User: The target is a CDC48 N-terminal subdomain domain-containing protein from Desulfurococcaceae.

Target sequence: MLSSESGSPQQPQKRDIKQLVAVIPPASEMLGRGVKKIPERRVRIRLREGIPENTIYVSSKLAGELGIKDMAQVSVSGKKLTLRVLISEDLPEGEVWANADFMRKNGISDNSMVTLRSA

Starting nanobody, numbered sequentially along the chain: EVQLQASGGGLVQAGGSLRLSCAASGSNFTIVSMAWYRQSPGKERELVAKSIVDVTKYADSVKGRFTISNDAAKNTVDLQMNSLKPEDTAVYYCNAKVYDLWKRSPYPDDVWGQGTQVTVSS

The predicted pose of the binder on its target:
């Protein structure tokens, strides 16, 4: 059993919601008419033994930026994998975590850069 | 649904040791993380130690003295507390972040166990 600690920045952030306090606009305007979601982002993938197969841990901030609901696509070097998303706030910025055995079988190495997008 | 049962608290003299245990029970869930928090009278509940998959995190005040460990076969997380000080006196709570496989939600639920009192006498 390992007791090592890896980079562990606290990600205490709740979703950022912008609103006008003095005047309450319609809910659609408050919830993000001016917020753009990006279609994809390159992220570092880390492989962990205890994560379920076909699963990727993603922060709520990153999922929000990409419009991810419950499924995401990871791609690298012409390979594409669709994975079930589980939200975790304990990830270092710019990282996602996935199952080690599953990703290695699909040719994806620990600590490599991959493209993440909503599926 | 998931339930947490905490145990192992008690009275100990400064410099002594205690081991807390937290067991998760239920079906059709995935545990993302398990943690111990503590709360002293008049203070906010604070994180003591957290286990996220194979990564551990500790409050600065307990580093080097406390060790969190898990047993995936038993769905338990333990907190070994050594070199206890009077300021460690608190009610300790275990917490788990879990996914309910039937709900298809990517967001975990927080589950809390009952508190267990730890009292460190000088």
């Amino acid at each position: 059993m390992l007791s090592s600690e890896s980079g562990s920045p606290q990600q205490p952030q709740k979703r950022d919601i912008k609103q006008l306090v003095a005047v309450i606009p319609p809910a659609s305007e408050m919830l993000g008419r001016g917020v753009k979601k990006i279609p994809e982002r390159r992220v570092r993938i880390r492989l962990r033994e205890g994560i379920p197969e076909n699963t990727i841990y993603v922060s709520s901030k990153l999922a929000g930026e990409l419009g991810i609901k419950d499924m995401a696509q990871v791609s690298v070097s012409g390979k594409k994998l669709t994975l079930r998303v589980l939200i975790s706030e304990d990830l270092p910025e710019g990282e996602v975590w996935a199952n080690a055995d599953f990703m290695r079988k699909n040719g994806i190495s620990d600590n490599s850069m991959v493209t993440l997008r909503s599926a | 649904e998931v339930q947490l049962q905490a145990s192992g608290g008690g009275l100990v003299q400064a410099g002594g040791s205690l081991r807390l245990s937290c067991a998760a029970s239920g079906s059709n869930f995935t545990i993302v993380s398990m943690a111990w928090y503590r709360q002293s009278p008049g203070k906010e509940r604070e994180l003591v130690a957290k286990s996220i998959v194979d990564v551990t995190k500790y409050a600065d005040s307990v580093k080097g003295r406390f060790t969190i460990s898990n047993d995936a076969a038993k769905n338990t997380v333990d907190l070994q507390m050594n070199s206890l000080k009077p300021e460690d006196t608190a009610v300790y709570y275990c917490n788990a972040k879990v996914y309910d496989l039937w709900k298809r939600s990517p967001y975990p639920d927080d589950v809390w166990g009952q508190g267990t009192q730890v009292t460190v006498s000088s």

Expert: All structures and binding outcomes here are predictions, with no affinity measurements behind them.

User: What does K103R do in the binder's CDR3?

Expert: Predicted binding is about the same. Neither Lys103 nor its arginine replacement holds a lasting contact with the target, although the binder sits a little differently. The starting design remains the baseline.

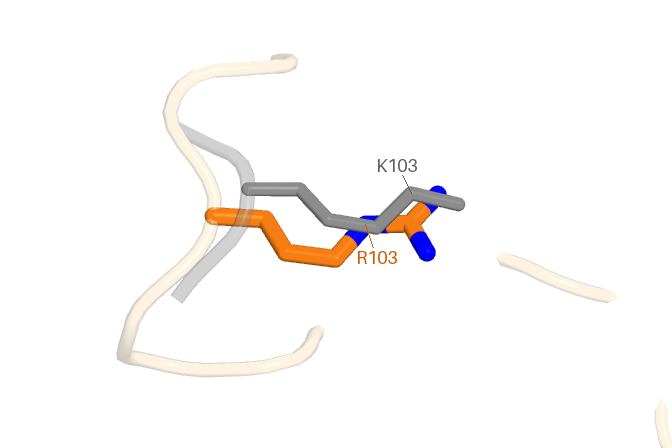
K103R is shown with no target residue near enough to draw; close-ups use gray for the old side chain, orange for the new and blue for the target. These views use one predicted model apiece and draw its polar contacts as dashes; the text counts only contacts that most of the models share.

User: And I31F, in CDR1?

Expert: This design is predicted to bind about as tightly as the baseline. Ile31 only grazes the target's Tyr57, and the larger phenylalanine does no more, so the change is dropped.

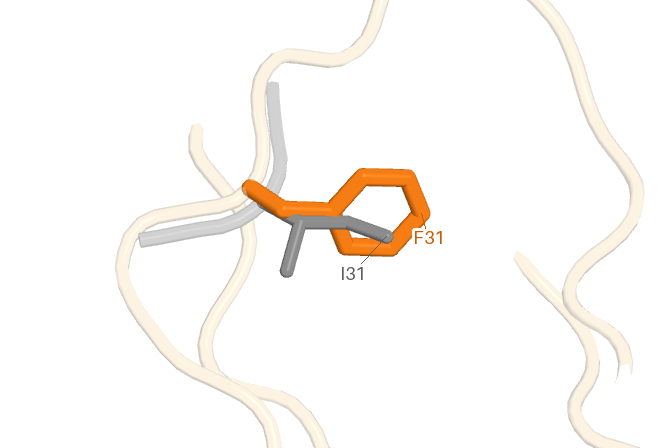
I31F is shown with no target residue within drawing distance.

User: What about I52V, in CDR2?

Expert: There is no real difference in predicted binding. Valine is one carbon shorter than isoleucine but rests against the same target residues, Asp90 and Trp97, so that carbon appears dispensable. Ile52 stays.

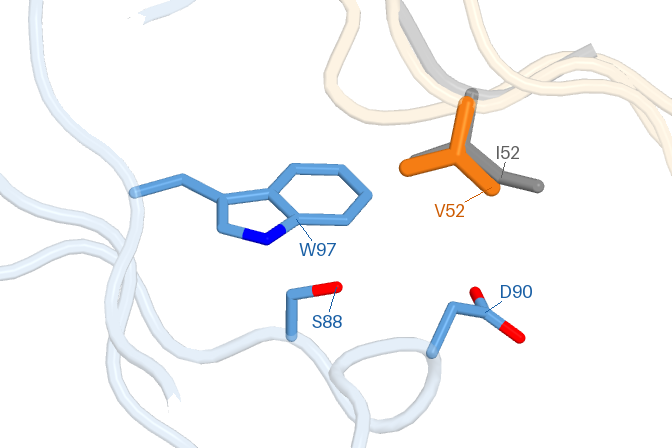
I52V is shown beside the target's Ser88, Asp90 and Trp97.

User: How does Y99H fare in CDR3?

Expert: It is predicted to bind more tightly and becomes the baseline. Tyr99 lies against the target's Leu86 and hydrogen-bonds to the backbone of Ile87. Histidine keeps the Leu86 contact but bonds to Arg84 instead, and the binder's Lys103 gains a backbone hydrogen bond to that same arginine. The smaller ring may let CDR3 settle better along this target strand.

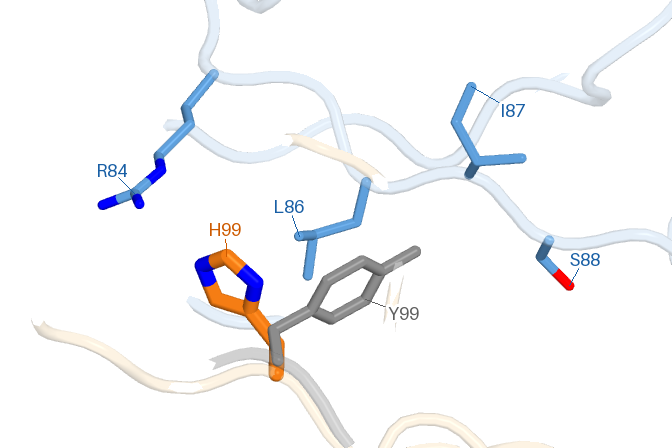
Y99H is shown with the target's Arg84, Leu86, Ile87 and Ser88.

User: What happens with V55I, in CDR2?

Expert: Predicted binding holds level. Val55 sits against the target's Trp97, and isoleucine keeps that contact while also reaching Arg48. The extra reach brings no clear benefit, so the baseline keeps valine.

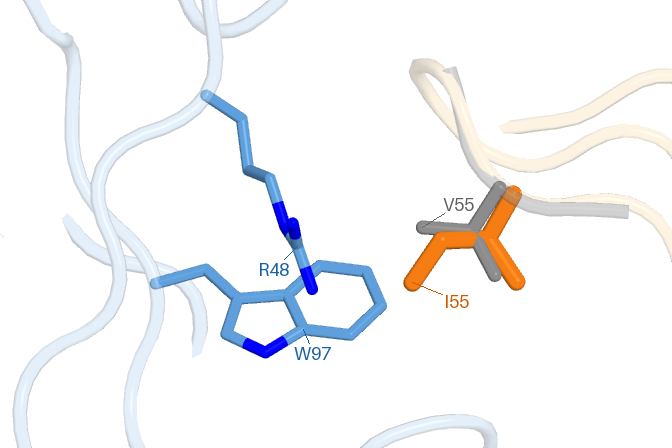
V55I is shown next to the target's Arg48 and Trp97.

User: And V55N at the same position?

Expert: That design is predicted to bind much more weakly, and it is set aside. Asparagine still touches the target's Trp97 and adds a hydrogen bond to Arg48. However, the binder's Val53 loses contact with the target's Gly50 and Tyr57, and the binder's Lys57 loses its hydrogen bond to the backbone of Asp90. A polar amide probably suits the tryptophan surface less well than valine or isoleucine does, unsettling the surrounding loop.

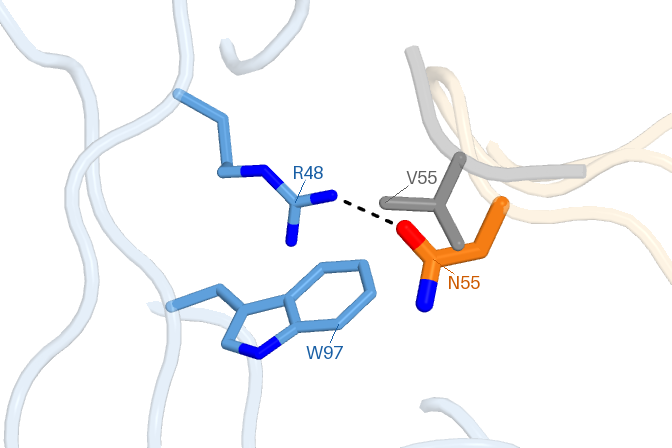
V55N is shown with the target's Arg48 and Trp97.

User: What does T30H do in CDR1?

Expert: Tighter binding is predicted, so His30 joins His99 in the baseline. Thr30 rests on the target's Pro52. Histidine preserves that contact and adds a hydrogen bond to the target's Tyr57. The likely advantage is a ring that can lie against proline while reaching a polar partner farther away.

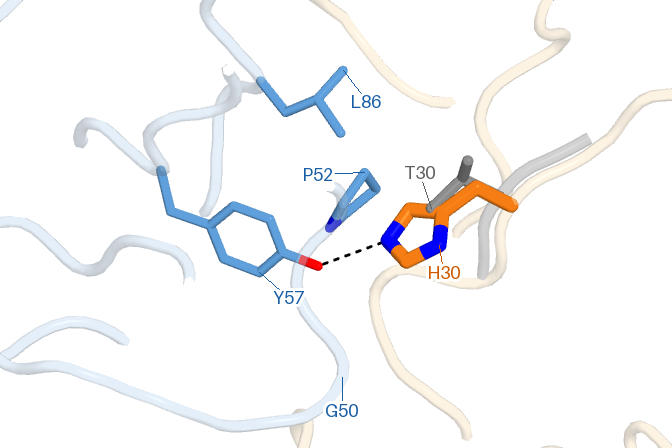
T30H is shown near the target's Gly50, Pro52, Tyr57 and Leu86, with the old binder laid onto the new pose.

User: What about V32W in CDR1 together with K103Q in CDR3?

Expert: The pair is predicted to bind far more weakly and is not kept. Val32 touches the target's Tyr57, whereas tryptophan also spreads over Ser88, Leu91 and Trp97 and hydrogen-bonds to Ser88. Gln103 makes a backbone hydrogen bond to Arg84, where Lys103 has no lasting contact in this baseline.

The binder moves, gaining some contacts but losing the salt bridge from its Lys57 to Asp90, along with the contacts of its Pro106 with Asp70 and its Pro108 with Ile87. The bulky tryptophan may force a poorer overall fit, though neither change is tested alone.

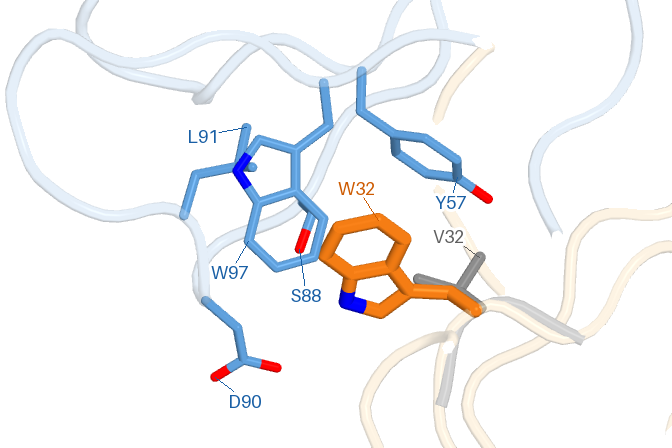
V32W is shown among the target's Tyr57, Ser88, Asp90, Leu91 and Trp97, with the old binder laid onto the new pose.

User: And V32G combined with V55I?

Expert: This design is predicted to bind more tightly, and both changes enter the baseline. Gly32 gives up most of valine's contact with the target's Tyr57, while Ile55 again touches Arg48 as well as Trp97. The binder repositions and its His30 reaches Leu86, although its Lys57 loses the Asp90 salt bridge and its Pro108 eases off Ile87.

V55I alone makes little difference on an earlier baseline, which hints that freeing space at position 32 helps. The gain could still depend on the combination.

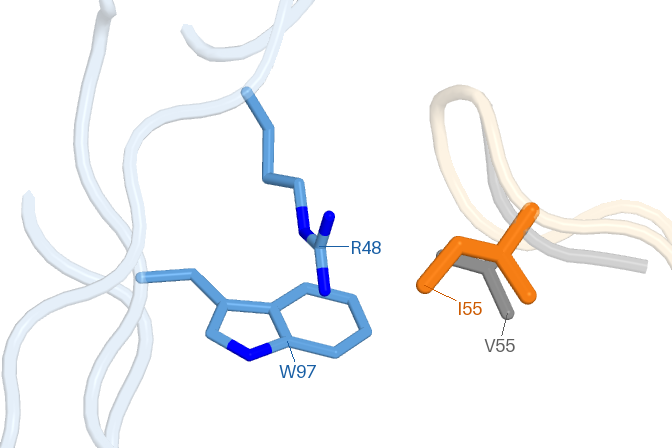
V55I is shown beside the target's Arg48 and Trp97.

User: Back at position 99, what does H99R do?

Expert: Predicted binding is weaker, so His99 stays. In this baseline, histidine simply lies against the target's Leu86. Arginine keeps that contact, forms a salt bridge with Asp70 and hydrogen-bonds to the backbone of Val85, but it also brings its positive charge up against Arg84.

The binder shifts, recovering the salt bridge from its Lys57 but losing the His30 contact with Leu86 and the Lys103 backbone bond to Arg84. Charge repulsion and the longer side chain plausibly outweigh the new bonds.

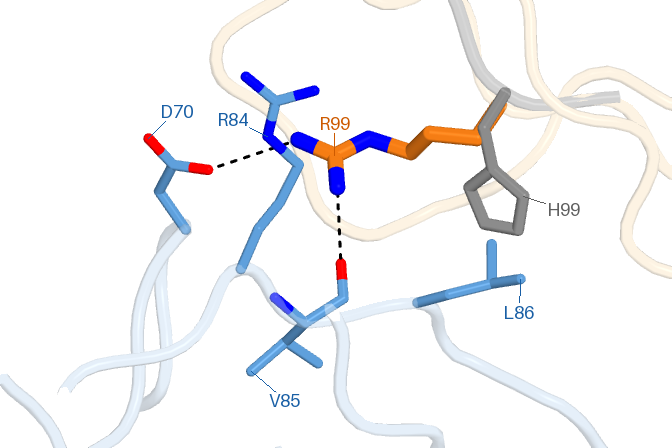
H99R is shown with the target's Asp70, Arg84, Val85 and Leu86, with the old binder laid onto the new pose.

User: How about P106R, farther along CDR3?

Expert: Much weaker binding is predicted, and the baseline keeps proline. Pro106 nestles against the target's Lys69, Val85 and Ile87 and shares a backbone-to-backbone hydrogen bond with Ile87. Arginine retains all of this and adds a bond to the backbone of Lys69, while the binder moves and its His30 leaves Leu86.

These contacts hardly explain so large a drop. Proline's rigid ring may hold CDR3 in a useful shape, and a positive charge near Lys69 may be unfavorable.

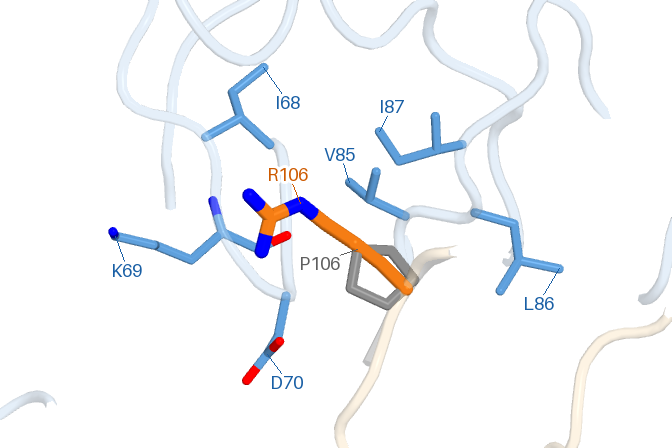
P106R is shown with the target's Ile68, Lys69, Asp70, Val85, Leu86 and Ile87, with the old binder laid onto the new pose.

User: What do I52F and V53F do together in CDR2?

Expert: They give a design predicted to bind more tightly, which becomes the baseline. Ile52 touches the target's Asp90 and Trp97, and phenylalanine extends that to Tyr57, Ser88 and Leu91. Phe53 has the same target partners as Val53: Arg48, Gly50, Ile51, Tyr57 and Trp97.

As the binder resettles, its Ile55 trades Arg48 for Pro92 and its Asp100 gains a backbone hydrogen bond to Arg84, while its His30 and Pro106 lose Leu86 and Lys69, respectively. Broad rings probably cover the surface around Tyr57 and Trp97 better, but neither change can be credited separately.

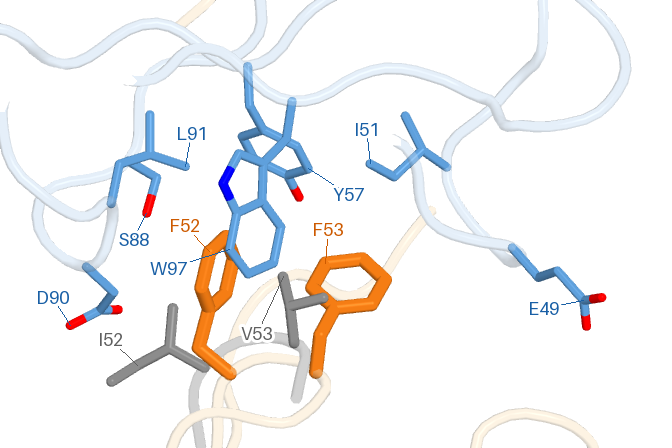
I52F and V53F are shown with the target's Glu49, Ile51, Tyr57, Ser88, Asp90, Leu91 and Trp97, with the old binder laid onto the new pose.

User: What is the effect of P108I in CDR3?

Expert: The design is predicted to bind more weakly and is dropped. Pro108 only brushes the target's Ile87, whereas isoleucine makes contact with Tyr57 and Leu86. The added contacts do not account for the loss. As at position 106, proline may matter for the shape it gives the loop.

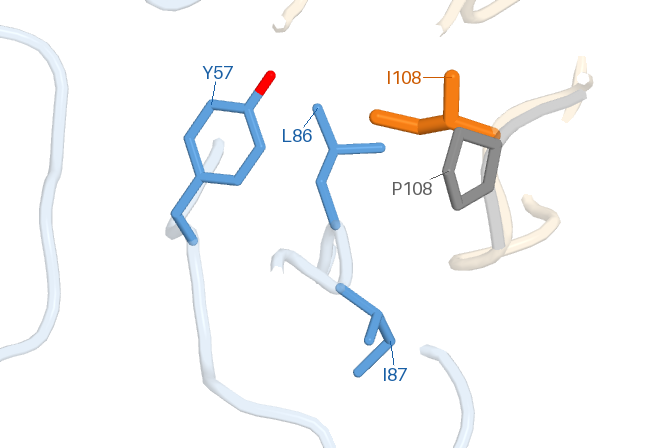
P108I is shown near the target's Tyr57, Leu86 and Ile87.

User: And S105Y, in the same loop?

Expert: Predicted binding is essentially unchanged. Serine and tyrosine both just skim the target's Arg84, so the ring finds little to cover. Elsewhere, the binder's Lys50 presses closer to Asp90 and its Arg104 reaches Met71, while its Phe53 loses Arg48. Ser105 stays.

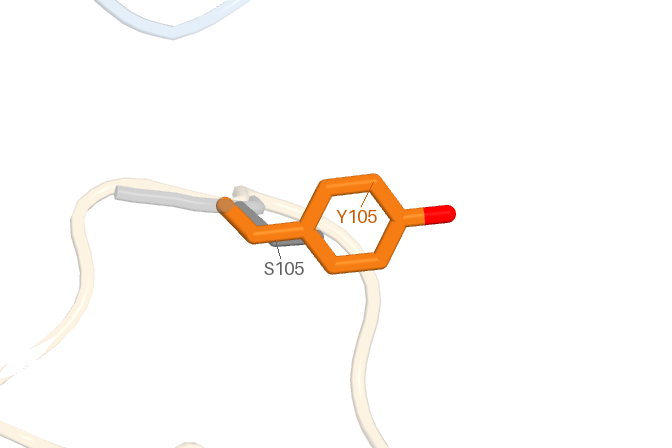
S105Y is shown with no target residue close enough to draw.

User: What happens with F52G in CDR2?

Expert: It is predicted to bind about as well as the baseline, which keeps Phe52. Glycine gives up the ring's contacts with the target's Tyr57, Ser88, Leu91 and Trp97 and only grazes Asp90. The binder shifts so that its Ser33 and Lys50 lean on Asp90 and its His30 meets Ile51, while its Phe53 leaves Arg48, Gly50 and Ile51.

The new contacts may compensate. Despite its broad footprint, Phe52 appears dispensable with Phe53 present.

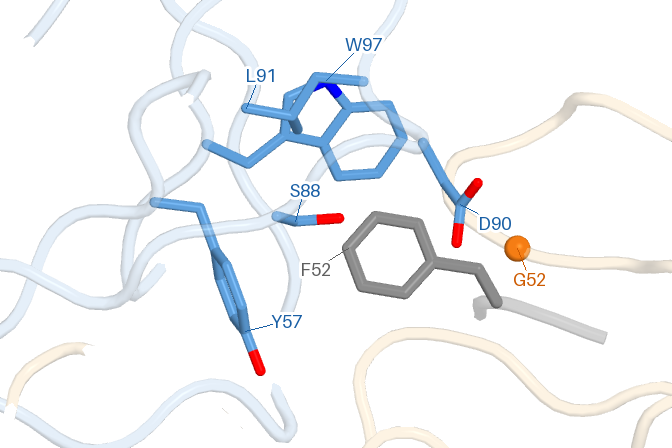
F52G is shown with the target's Tyr57, Ser88, Asp90, Leu91 and Trp97.

User: How does L101S fare in CDR3?

Expert: The prediction shows no appreciable change in binding. Leu101 makes a backbone hydrogen bond to the target's Arg84, while serine holds no lasting contact. The binder's Asp100 also loses its bond to Arg84, and its Lys50 gains contact with Asp90. Those backbone bonds seem not to be essential, and the baseline is unchanged.

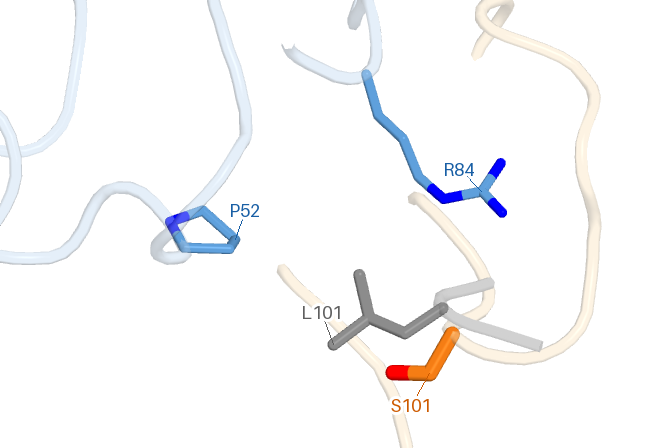
L101S is shown with the target's Pro52 and Arg84.

User: What about D54Y in CDR2?

Expert: Predicted binding stays about level, so Asp54 remains. Aspartate forms a salt bridge with the target's Arg48, whereas tyrosine lies against that arginine, and the binder's Phe53 loses contact with Gly50. An aromatic ring against arginine may be a fair exchange for the charge pair.

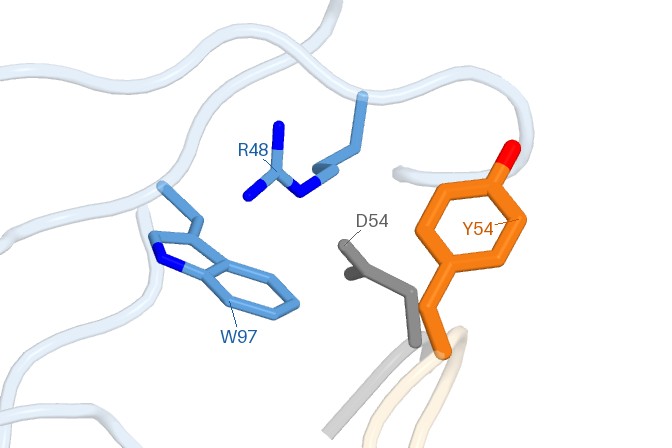
D54Y is shown beside the target's Arg48 and Trp97.

User: Which design is best overall, and what does this target want from a binder?

Expert: The best carries T30H, V32G, I52F, V53F, V55I and Y99H. It is predicted to bind much more tightly than the starting nanobody, with a confidently modelled interface.

Final sequence: EVQLQASGGGLVQAGGSLRLSCAASGSNFHIGSMAWYRQSPGKERELVAKSFFDITKYADSVKGRFTISNDAAKNTVDLQMNSLKPEDTAVYYCNAKVHDLWKRSPYPDDVWGQGTQVTVSS

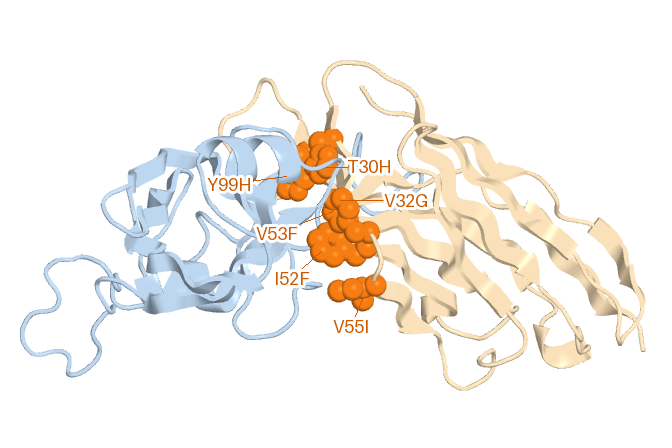
The final complex is shown with the target pale blue, the binder pale orange and the side chains that differ from the start as orange spheres.

The predictions favor nonpolar cover from CDR2 over the target's Tyr57 and Trp97. Phenylalanines at binder positions 52 and 53 help as a pair, although 52 tolerates much smaller residues. Position 55 suits valine or isoleucine. At the edges, the binder's Lys50 pairs with Asp90, and position 54 meets Arg48 about equally well with aspartate or tyrosine.

In CDR1, they favor histidine at 30, touching the target's Pro52 and bonding to Tyr57, and glycine at 32, at least alongside Ile55. CDR3 follows the target strand from Arg84 to Ile87, doing best with histidine at 99 against Leu86, prolines at 106 and 108, and the binder's Tyr107 resting on Ile87. The changes tried alone at 31, 101, 103 and 105 matter little.

The predictions argue against asparagine at 55, arginine at 99 beside the target's Arg84, replacing either CDR3 proline and, less certainly, a bulky residue at 32. Each of those designs adds contacts at the changed position, yet is predicted to bind more weakly.